# Interface changes in a nanobody designed against 3-hydroxyacyl-CoA dehydrogenase

The target is 3-hydroxyacyl-CoA dehydrogenase from Gammaproteobacteria.

Target sequence: MGAGIAEVAASHGHQVLLYDISAEALTRAIDGIHARLNSRVTRGKLTAETCERTLKRLIPVTDIHALAAANLVIEAASERLEVKKALFAQLAEVCPPQTLLTTNTSSISITAIAAEVKNPERVAGLHFFNPAPVMKLVEVVSGLATAAEVVEQLCELTLSWGKQPVRCHSTPGFIVNRVARPYYSEAWRALEEQVAAPEVIDAALRDGAGFPMGPLELTDLIGPGRQFCCHLFGV

Starting nanobody, numbered sequentially along the chain: EVQLVESGGGLVQPGGSLTLSCAASGFTVSDDPMAWYRQAPGKKRELVAFINTEGRTKYMDSVKGRFTISRDNAKNSVYLQMNSLRAEDTAVYYCAAILSRDARVSWGQGTLVTVSS

This is the structural model for those sequences.
């Protein structure tokens, strides 16, 4: 999942800092991106020049201090709350206060992750669906502290990537996390067509159909389980 | 072996200017992102200026309009032009290279800048 997100960002001109504690994991991620891009070159869907430029924008790093240069961090690591809280606290110390701090979590509360983060208004969810280069839907998830301007910036960014952002609120559990895999495409179409806040959709379903709506849980489709962080937008 | 050698630090009065230089060897400065960081006593190291491989720059808010990062590919060097210096700019300044081939950050030894009357 993190490698797919990095591929999307690099394909749209961003210099991407790929962070992991394991250099081997970074090599595997970049090799995977390279293979996918080369396949498109072979099929005539991408020029060799564009492939080379895209790959050159992928900068592997094992030193978290490099992430101070990032305008946006997208965390796509293990789905453990205590790990994410520790990482976000560390990112908040390393990154300037203006850096947007996001997570691709499918199940963990954005409000909980932000609780001990300095300047928590910059913390949001940015949830991509697997495979990230192909799926157009992106959930922009606000927590209790998330600033409206942050949500707007994330929507504008993902629109510039040809994605379809949908605004969601983080409550205990994500609304989208409750969508079963067989109904995945139907849920996305409904959200895409309405462009509505999750609480509006939730209220309509409760009132009209008696549907048991609560926090949604989505099966996590992220690939190999090491974290990636992205430096996006202008660097 | 990658080496970054900083120079140009020193004592300067408020409102003055300094140019910091970072001579690089073991890699080409245009192939990797380059940066200047600083660390004041009792504070954490912070990014001051960044230049990516395509020449785009980023600055910390407090130095925007006063500091300029640049590259000279012929001399394989990176510079930080510091104008309108203030007491709060007093720090050790470090050149850094984000080396993609090794997934590492290479740091220089640091050069001290003191802004004092």
């Amino acid at each position: 999942m993190g490698a797919g997100i990095a591929e999307v960002a690099a394909s749209h001109g961003h210099q991407v800092l790929l962070y992991d504690i394991s250099a081997e994991a970074l090599t595997r991620a970049i090799d995977g991106i390279h293979a996918r891009l080369n396949s498109r070159v072979t099929r005539g869907k991408l020029t060799a020049e564009t492939c080379e430029r895209t790959l050159k924008r992928l900068i592997p790093v094992t030193d978290i201090h490099a992430l101070a240069a990032a305008n946006l961090v997208i965390e796509a690591a293990s789905e453990r709350l205590e790990v994410k809280k520790a990482l976000f606290a560390q990112l908040a110390e390393v990154c300037p206060p203006q850096t947007l701090l996001t997570t691709n979590t499918s199940s963990i509360s954005i409000t909980a992750i932000a609780a001990e983060v300095k300047n928590p208004e910059r913390v949001a969810g940015l949830h991509f669906f697997n495979p990230a280069p192909v799926m157009k839907l992106v959930e922009v998830v606000s927590g209790l502290a998330t600033a409206a301007e942050v949500v707007e910036q994330l929507c504008e960014l993902t629109l510039s990537w040809g994605k379809q952002p949908v605004r969601c609120h983080s409550t205990p559990g994500f609304i989208v996390n409750r969508v079963a895999r067989p109904y995945y495409s139907e849920a996305w179409r409904a959200l895409e067509e309405q462009v509505a806040a999750p609480e509006v959709i939730d209220a309509a379903l409760r009132d009209g159909a008696g549907f048991p709506m609560g926090p949604l849980e989505l099966t996590d489709l992220i690939g190999p389980g090491r974290q990636f962080c992205c430096h996006l937008f202008g660097v | 072996e990658v080496q970054l050698v900083e120079s140009g630090g020193g004592l300067v009065q408020p409102g003055g200017s300094l140019t910091l230089s970072c001579a690089a060897s073991g890699f080409t400065v245009s192939d990797d992102p380059m940066a200047w960081y600083r660390q004041a006593p009792g504070k954490k190291r912070e990014l001051v200026a960044f230049i990516n491989t395509e020449g785009r720059t980023k600055y910390m808010d407090s130095v925007k309009g006063r500091f300029t990062i640049s590259r000279d590919n012929a001399k394989n060097s990176v510079y930080l032009q510091m104008n309108s210096l203030r007491a709060e700019d007093t720090a050790v300044y470090y050149c850094a290279a984000i080396l993609s081939r090794d997934a590492r950050v290479s740091w220089g030894q640091g050069t001290l800048v003191t802004v004092s009357s």

All structures and binding outcomes described here come from computational prediction, not measurement.

## The CDR2 and CDR3 loops

With T53N and A103L in the starting binder, the complex is predicted to be far less stable. Binder T53 originally hydrogen-bonds to target Q15, while binder A103 rests against target P60 and V61 and pairs its backbone with target T62. The variant has no reliable placement. Leucine may crowd the backbone pairing, but the two changes cannot be separated, and neither is kept.

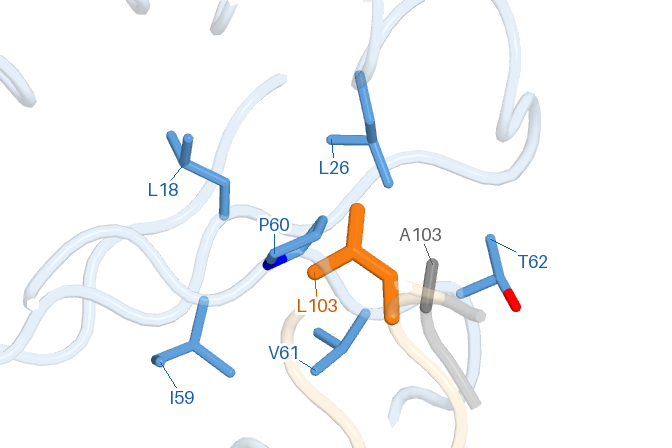
A103L is overlaid on the earlier pose near target P60, V61 and T62, with the old side chain gray, the new one orange and target residues blue. Here and below, any dashes link polar atoms that lie close in one sampled model; a bond that most other predictions lack is treated as absent in the text.

For predicted binding, I98M in CDR3 is beneficial, and this design becomes the current lead. Isoleucine contacts target L17 and A66, whereas methionine here contacts only A66. Binder A103 also loses target V61, and binder V105 loses target A66. Flexible methionine may fit this nonpolar patch more comfortably, but the contacts do not explain the gain.

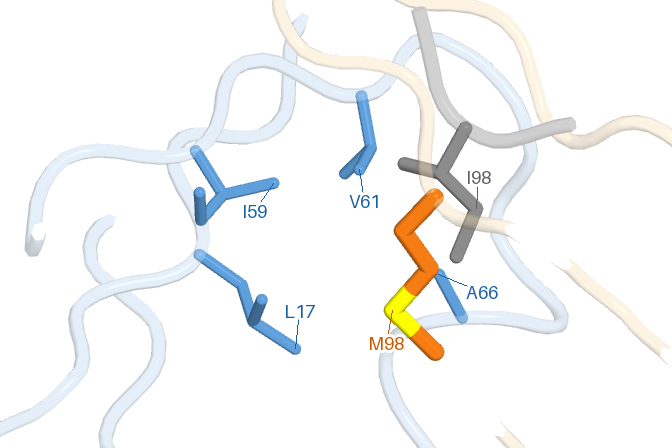
I98M is shown with target L17, I59, V61 and A66.

The R56L design looks like a step backward in the prediction and is dropped. The CDR2 arginine lies against target G225, while leucine finds no lasting partner. A hydrophobic side chain may be poorly suited to this loosely engaged position.

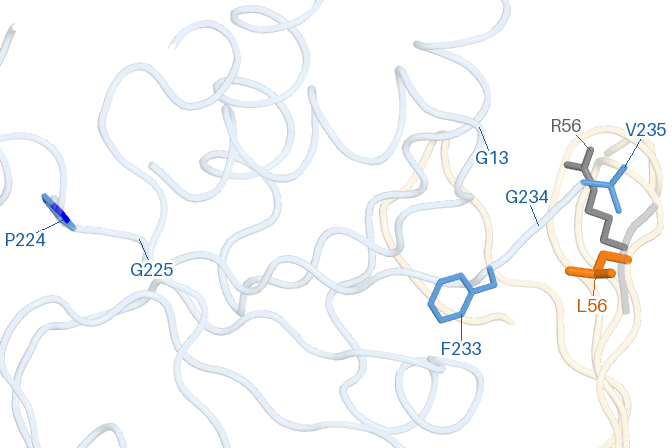
R56L is shown with target G13, G225 and F233.

## CDR1 and the neighboring loops

Variant P33R is predicted to lower affinity sharply. In the current lead, this CDR1 proline sits against target I59; with arginine, the binder has no dependable pose. A long, charged side chain is probably a poor substitute for a compact ring on this hydrophobic surface.

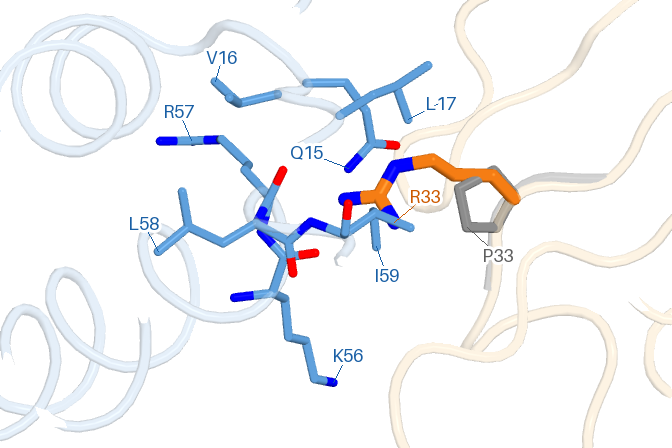
P33R is overlaid on the earlier pose near target Q15, R57 and I59.

Combining F50L and S100D gives a large predicted affinity loss. Binder F50 contacts target A69 and Q227, and binder S100 contacts target P60, but the variant cannot be placed with confidence. Either the loss of aromatic surface or a new charge beside a nonpolar residue could be responsible.

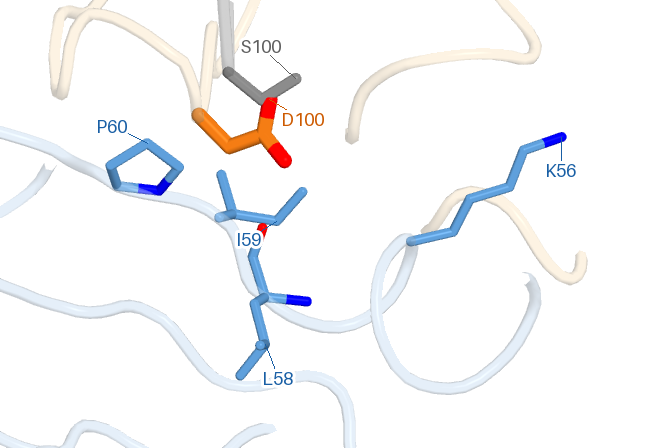
S100D is overlaid on the earlier pose near target K56, I59 and P60.

For R56W with V105R, computed binding is much weaker than in the current lead. Beforehand, binder R56 meets target G225 and binder V105 meets target D63; afterward, no clear binding mode emerges. Both changes add bulk, and the possibility of pairing arginine with target D63 does not rescue the combination.

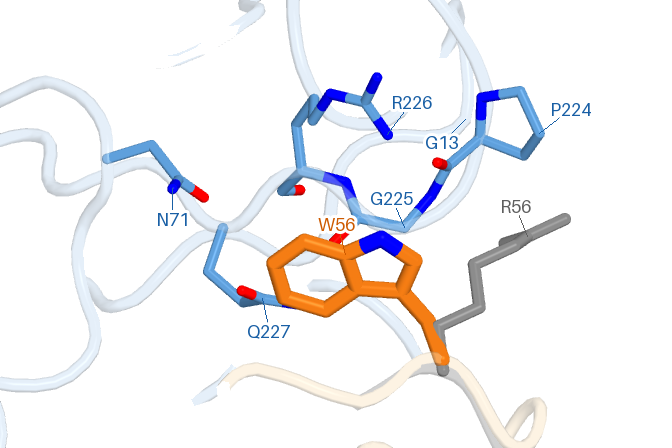
R56W is overlaid on the earlier pose near target P224, G225 and R226.

If the binder acquires N52Q and T53L, the complex is expected to be far less stable. Binder Q52 keeps the asparagine's contact with target Q15 and adds target F233. Binder L53 retains a backbone hydrogen bond to target Q15 and reaches target K56, but loses the bond made by the threonine hydroxyl. That loss may outweigh the added packing, although neither change is tested alone.

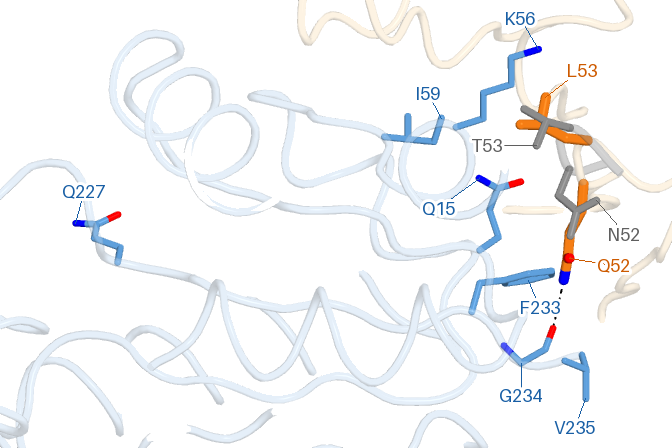
N52Q and T53L are shown with target Q15, K56 and F233.

As far as modelled binding goes, K58L is strongly detrimental. The CDR2 lysine lies along target A69 and hydrogen-bonds to the backbone of target A69 and A70. Leucine's side chain cannot form such bonds, which may explain why the variant finds no convincing pose.

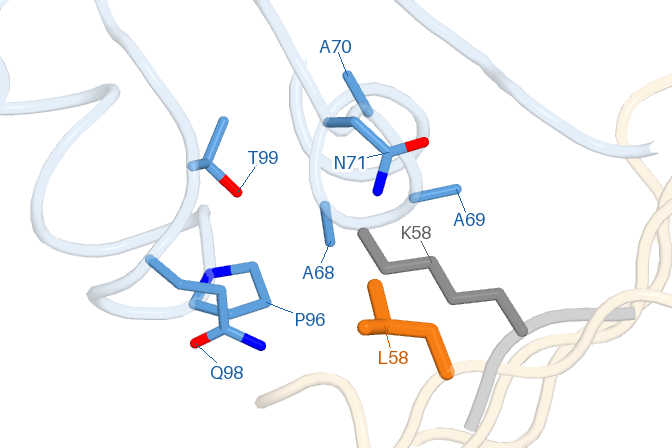
K58L is shown with target A69, A70 and N71.

## The surface around target I59 and P60

The design carrying P33N and A103L looks like a large step backward in predicted binding. It alters the proline against target I59 and the alanine that touches target P60 and bonds to target T62. Its placement is unreliable. Both designs containing A103L fare badly, but each includes another change that could be responsible.

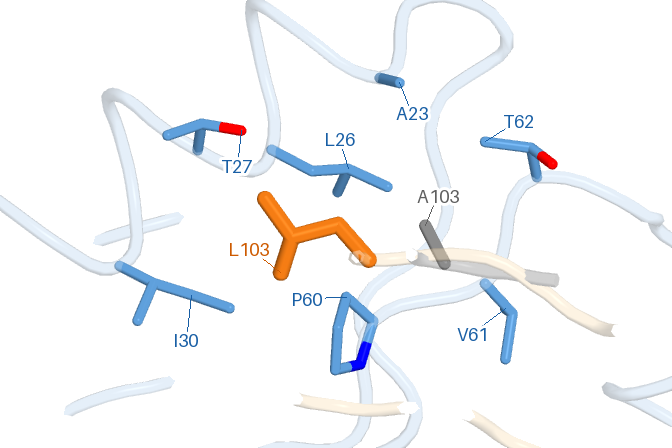
A103L is shown with target L26, P60, V61 and T62.

Variant P33Y is computed to be strongly affinity-lowering. Proline's contact with target I59 gives way to an uncertain pose. Since an aromatic ring fails here as arginine does, the position may need small size, proline's backbone constraint, or both.

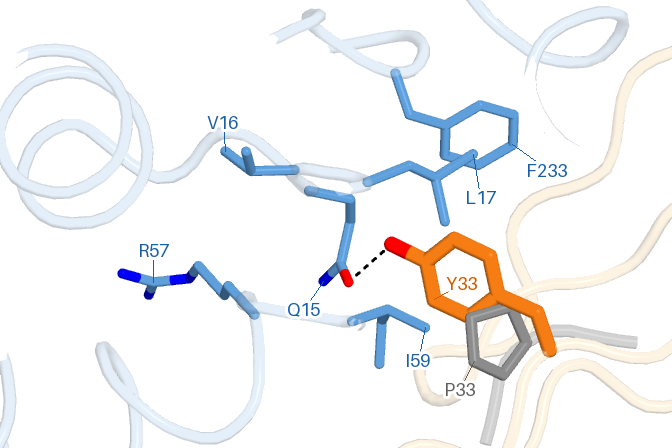
P33Y is shown with target Q15, L17 and I59.

Pairing F50H with S100V leads to a large loss of predicted affinity. In the current lead, binder F50 lies against target A69 and Q227, and binder S100 against target P60; the variant's contacts cannot be assigned reliably. Histidine is smaller and more polar than phenylalanine, while valine adds branching to CDR3, and either could disturb the fit.

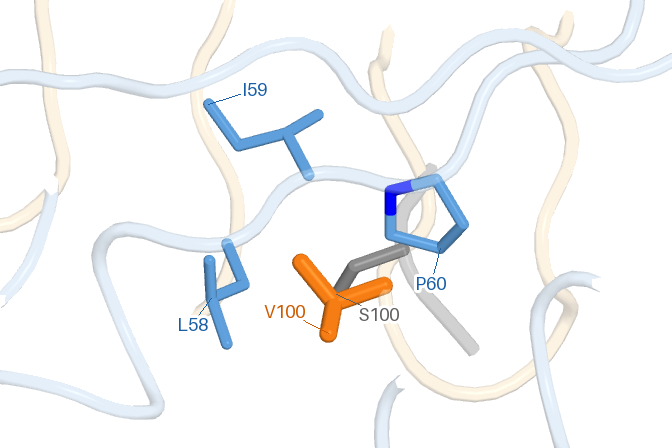
S100V is shown with target L58, I59 and P60.

## Loops facing target Q15, I59 and F233

With N52S and R56N, predicted binding improves, and both changes join I98M in the current lead. Serine preserves the contact with target Q15, while binder position 56 trades target G225 for a glancing contact with target F233. Binder F50 and K58 also gain target F233, and binder E54 gains packing against target R57. Shorter side chains may let CDR2 settle closer, though the credit belongs to the pair.

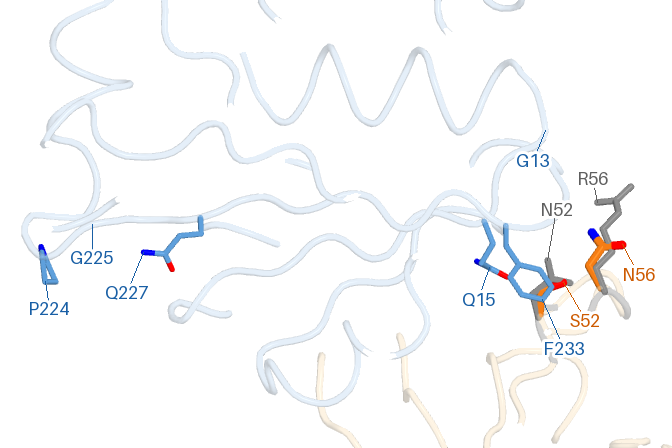
N52S and R56N are shown with target Q15, G225 and F233.

Should the binder take on P33S and N56R, the modelled complex becomes far less stable. The changes replace the proline on target I59 and the asparagine grazing target F233, leaving no trustworthy pose. If the serine is responsible, small size alone is not enough at binder position 33.

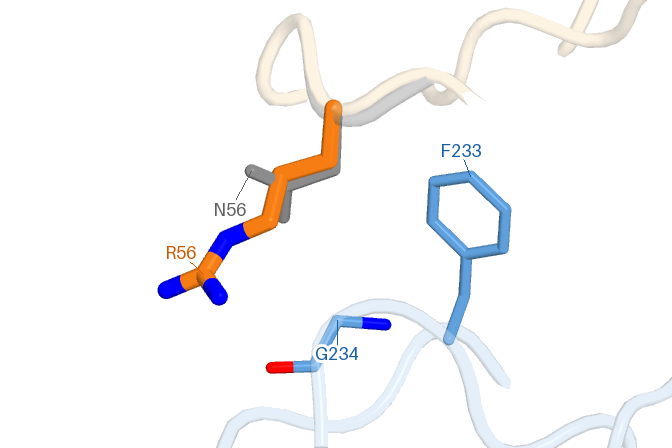
N56R is overlaid on the earlier pose near target F233 and G234.

In terms of expected binding, S100R with D102T is beneficial, and both are carried into the current lead. Binder S100 contacts only target I59 at this stage. Arginine extends across target K56, I59 and P60 and hydrogen-bonds to the backbone of that lysine, plausibly using both its aliphatic stem and its polar tip. Neither residue at binder position 102 holds a steady contact, but an indirect contribution from D102T remains possible.

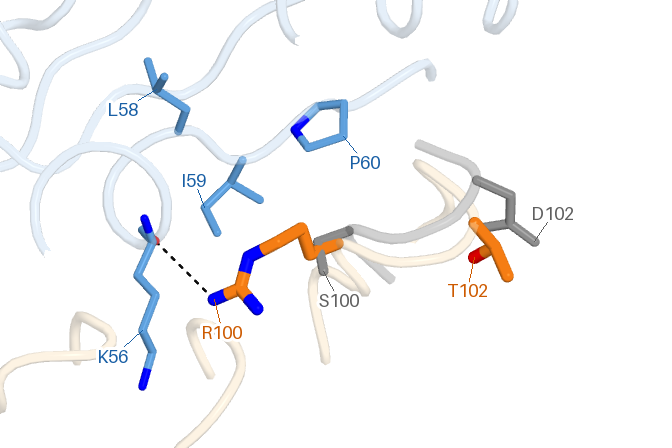
S100R and D102T are shown with target K56, I59 and P60.

The design with P33L and R100M looks like a major setback in the prediction. Both original residues contact target I59, and the variant has no well-defined pose. Methionine lacks the group that bonds arginine to the target K56 backbone, while leucine keeps hydrophobicity but gives up proline's rigidity. Either could matter.

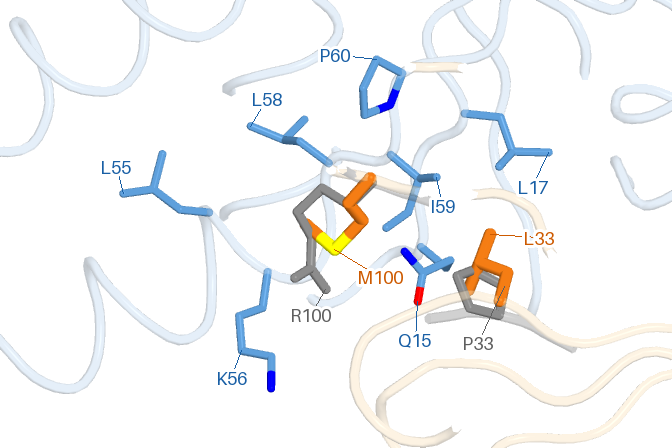
P33L and R100M are shown with target L17, K56, I59 and P60.

## Polar contacts of CDR2 and CDR3

The variant combining K58D and R100S is predicted to roughly preserve affinity and does not replace the current lead. Aspartate keeps lysine's hydrogen bond to target N71 but loses those to the backbone of target A69 and A70. Serine loses target K56 and only brushes target I59 and P60. A new bond from binder framework K44 to the target E93 backbone may compensate. Set beside K58L, this suggests that polarity matters more than positive charge at binder position 58, and that binder R100 is not indispensable.

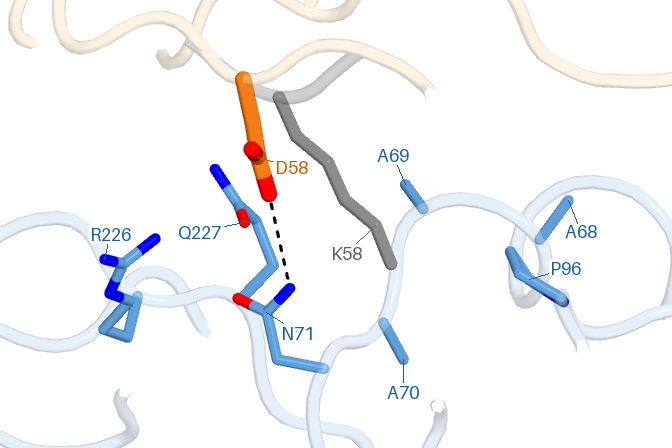
K58D is shown with target A69, A70 and N71.

N56R alone gives approximate parity in predicted affinity, so the current lead stands. Binder N56 has no persistent contact in this lead, whereas arginine bonds to the backbone of target G13 and touches target V235 without evident benefit. This tolerance points toward P33S as the harmful partner in the earlier pair, although the background differs.

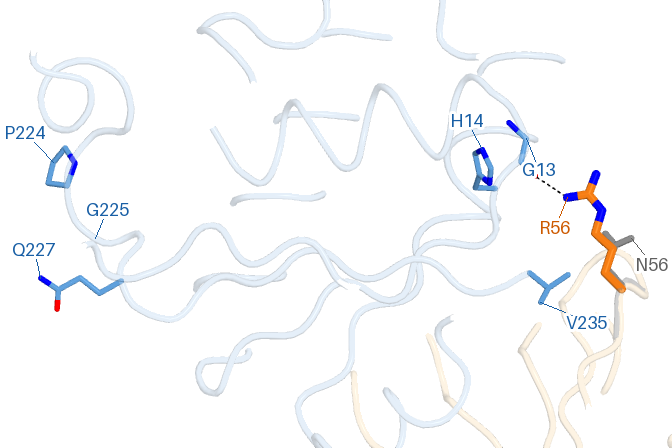
N56R is shown with target G13, G225 and V235.

## The whole interface

The best design carries N52S, R56N, I98M, S100R and D102T. Its predicted binding is far better than that of the starting nanobody, and its interface is modelled with confidence.

Final sequence: EVQLVESGGGLVQPGGSLTLSCAASGFTVSDDPMAWYRQAPGKKRELVAFISTEGNTKYMDSVKGRFTISRDNAKNSVYLQMNSLRAEDTAVYYCAAMLRRTARVSWGQGTLVTVSS

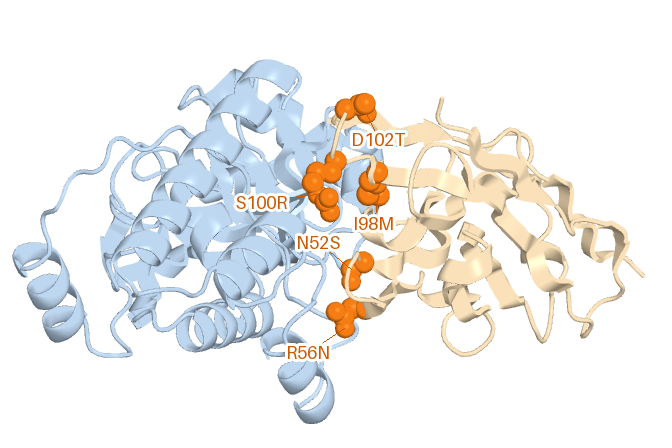
The final complex is shown with the target pale blue, the binder pale orange and side chains that differ from the start as orange spheres.

The predictions favor a binder that covers the target's nonpolar surface, with P33 on target I59, M98 on target L17 and A66, and F50 and framework L47 around target A69. Proline at position 33 is especially well supported, since every design replacing it fares far worse. A small A103, pairing its backbone with target T62, and a compact V105 beside target D63 also appear worth keeping, though these positions and F50 are varied only in paired changes.

Around that surface, the predictions favor polar side chains: a small S52 and the T53 hydroxyl at target Q15, a hydrogen-bonding residue at binder position 58 near target N71, and asparagine or arginine at binder position 56. Binder R100, reaching the target K56 backbone, is favored together with T102. The modelled interface also includes untested salt bridges from binder E54 to target R57 and binder K44 to target E93, and hydrogen bonds from binder Y37 to the target H65 backbone and binder D61 to target Q98.

The predictions disfavor replacing binder P33 or putting leucine at binder positions 56 or 58. Less certainly, they disfavor losing the binder's T53 hydroxyl or F50 phenyl ring, or enlarging its A103. Added contacts alone are no assurance of better predicted binding.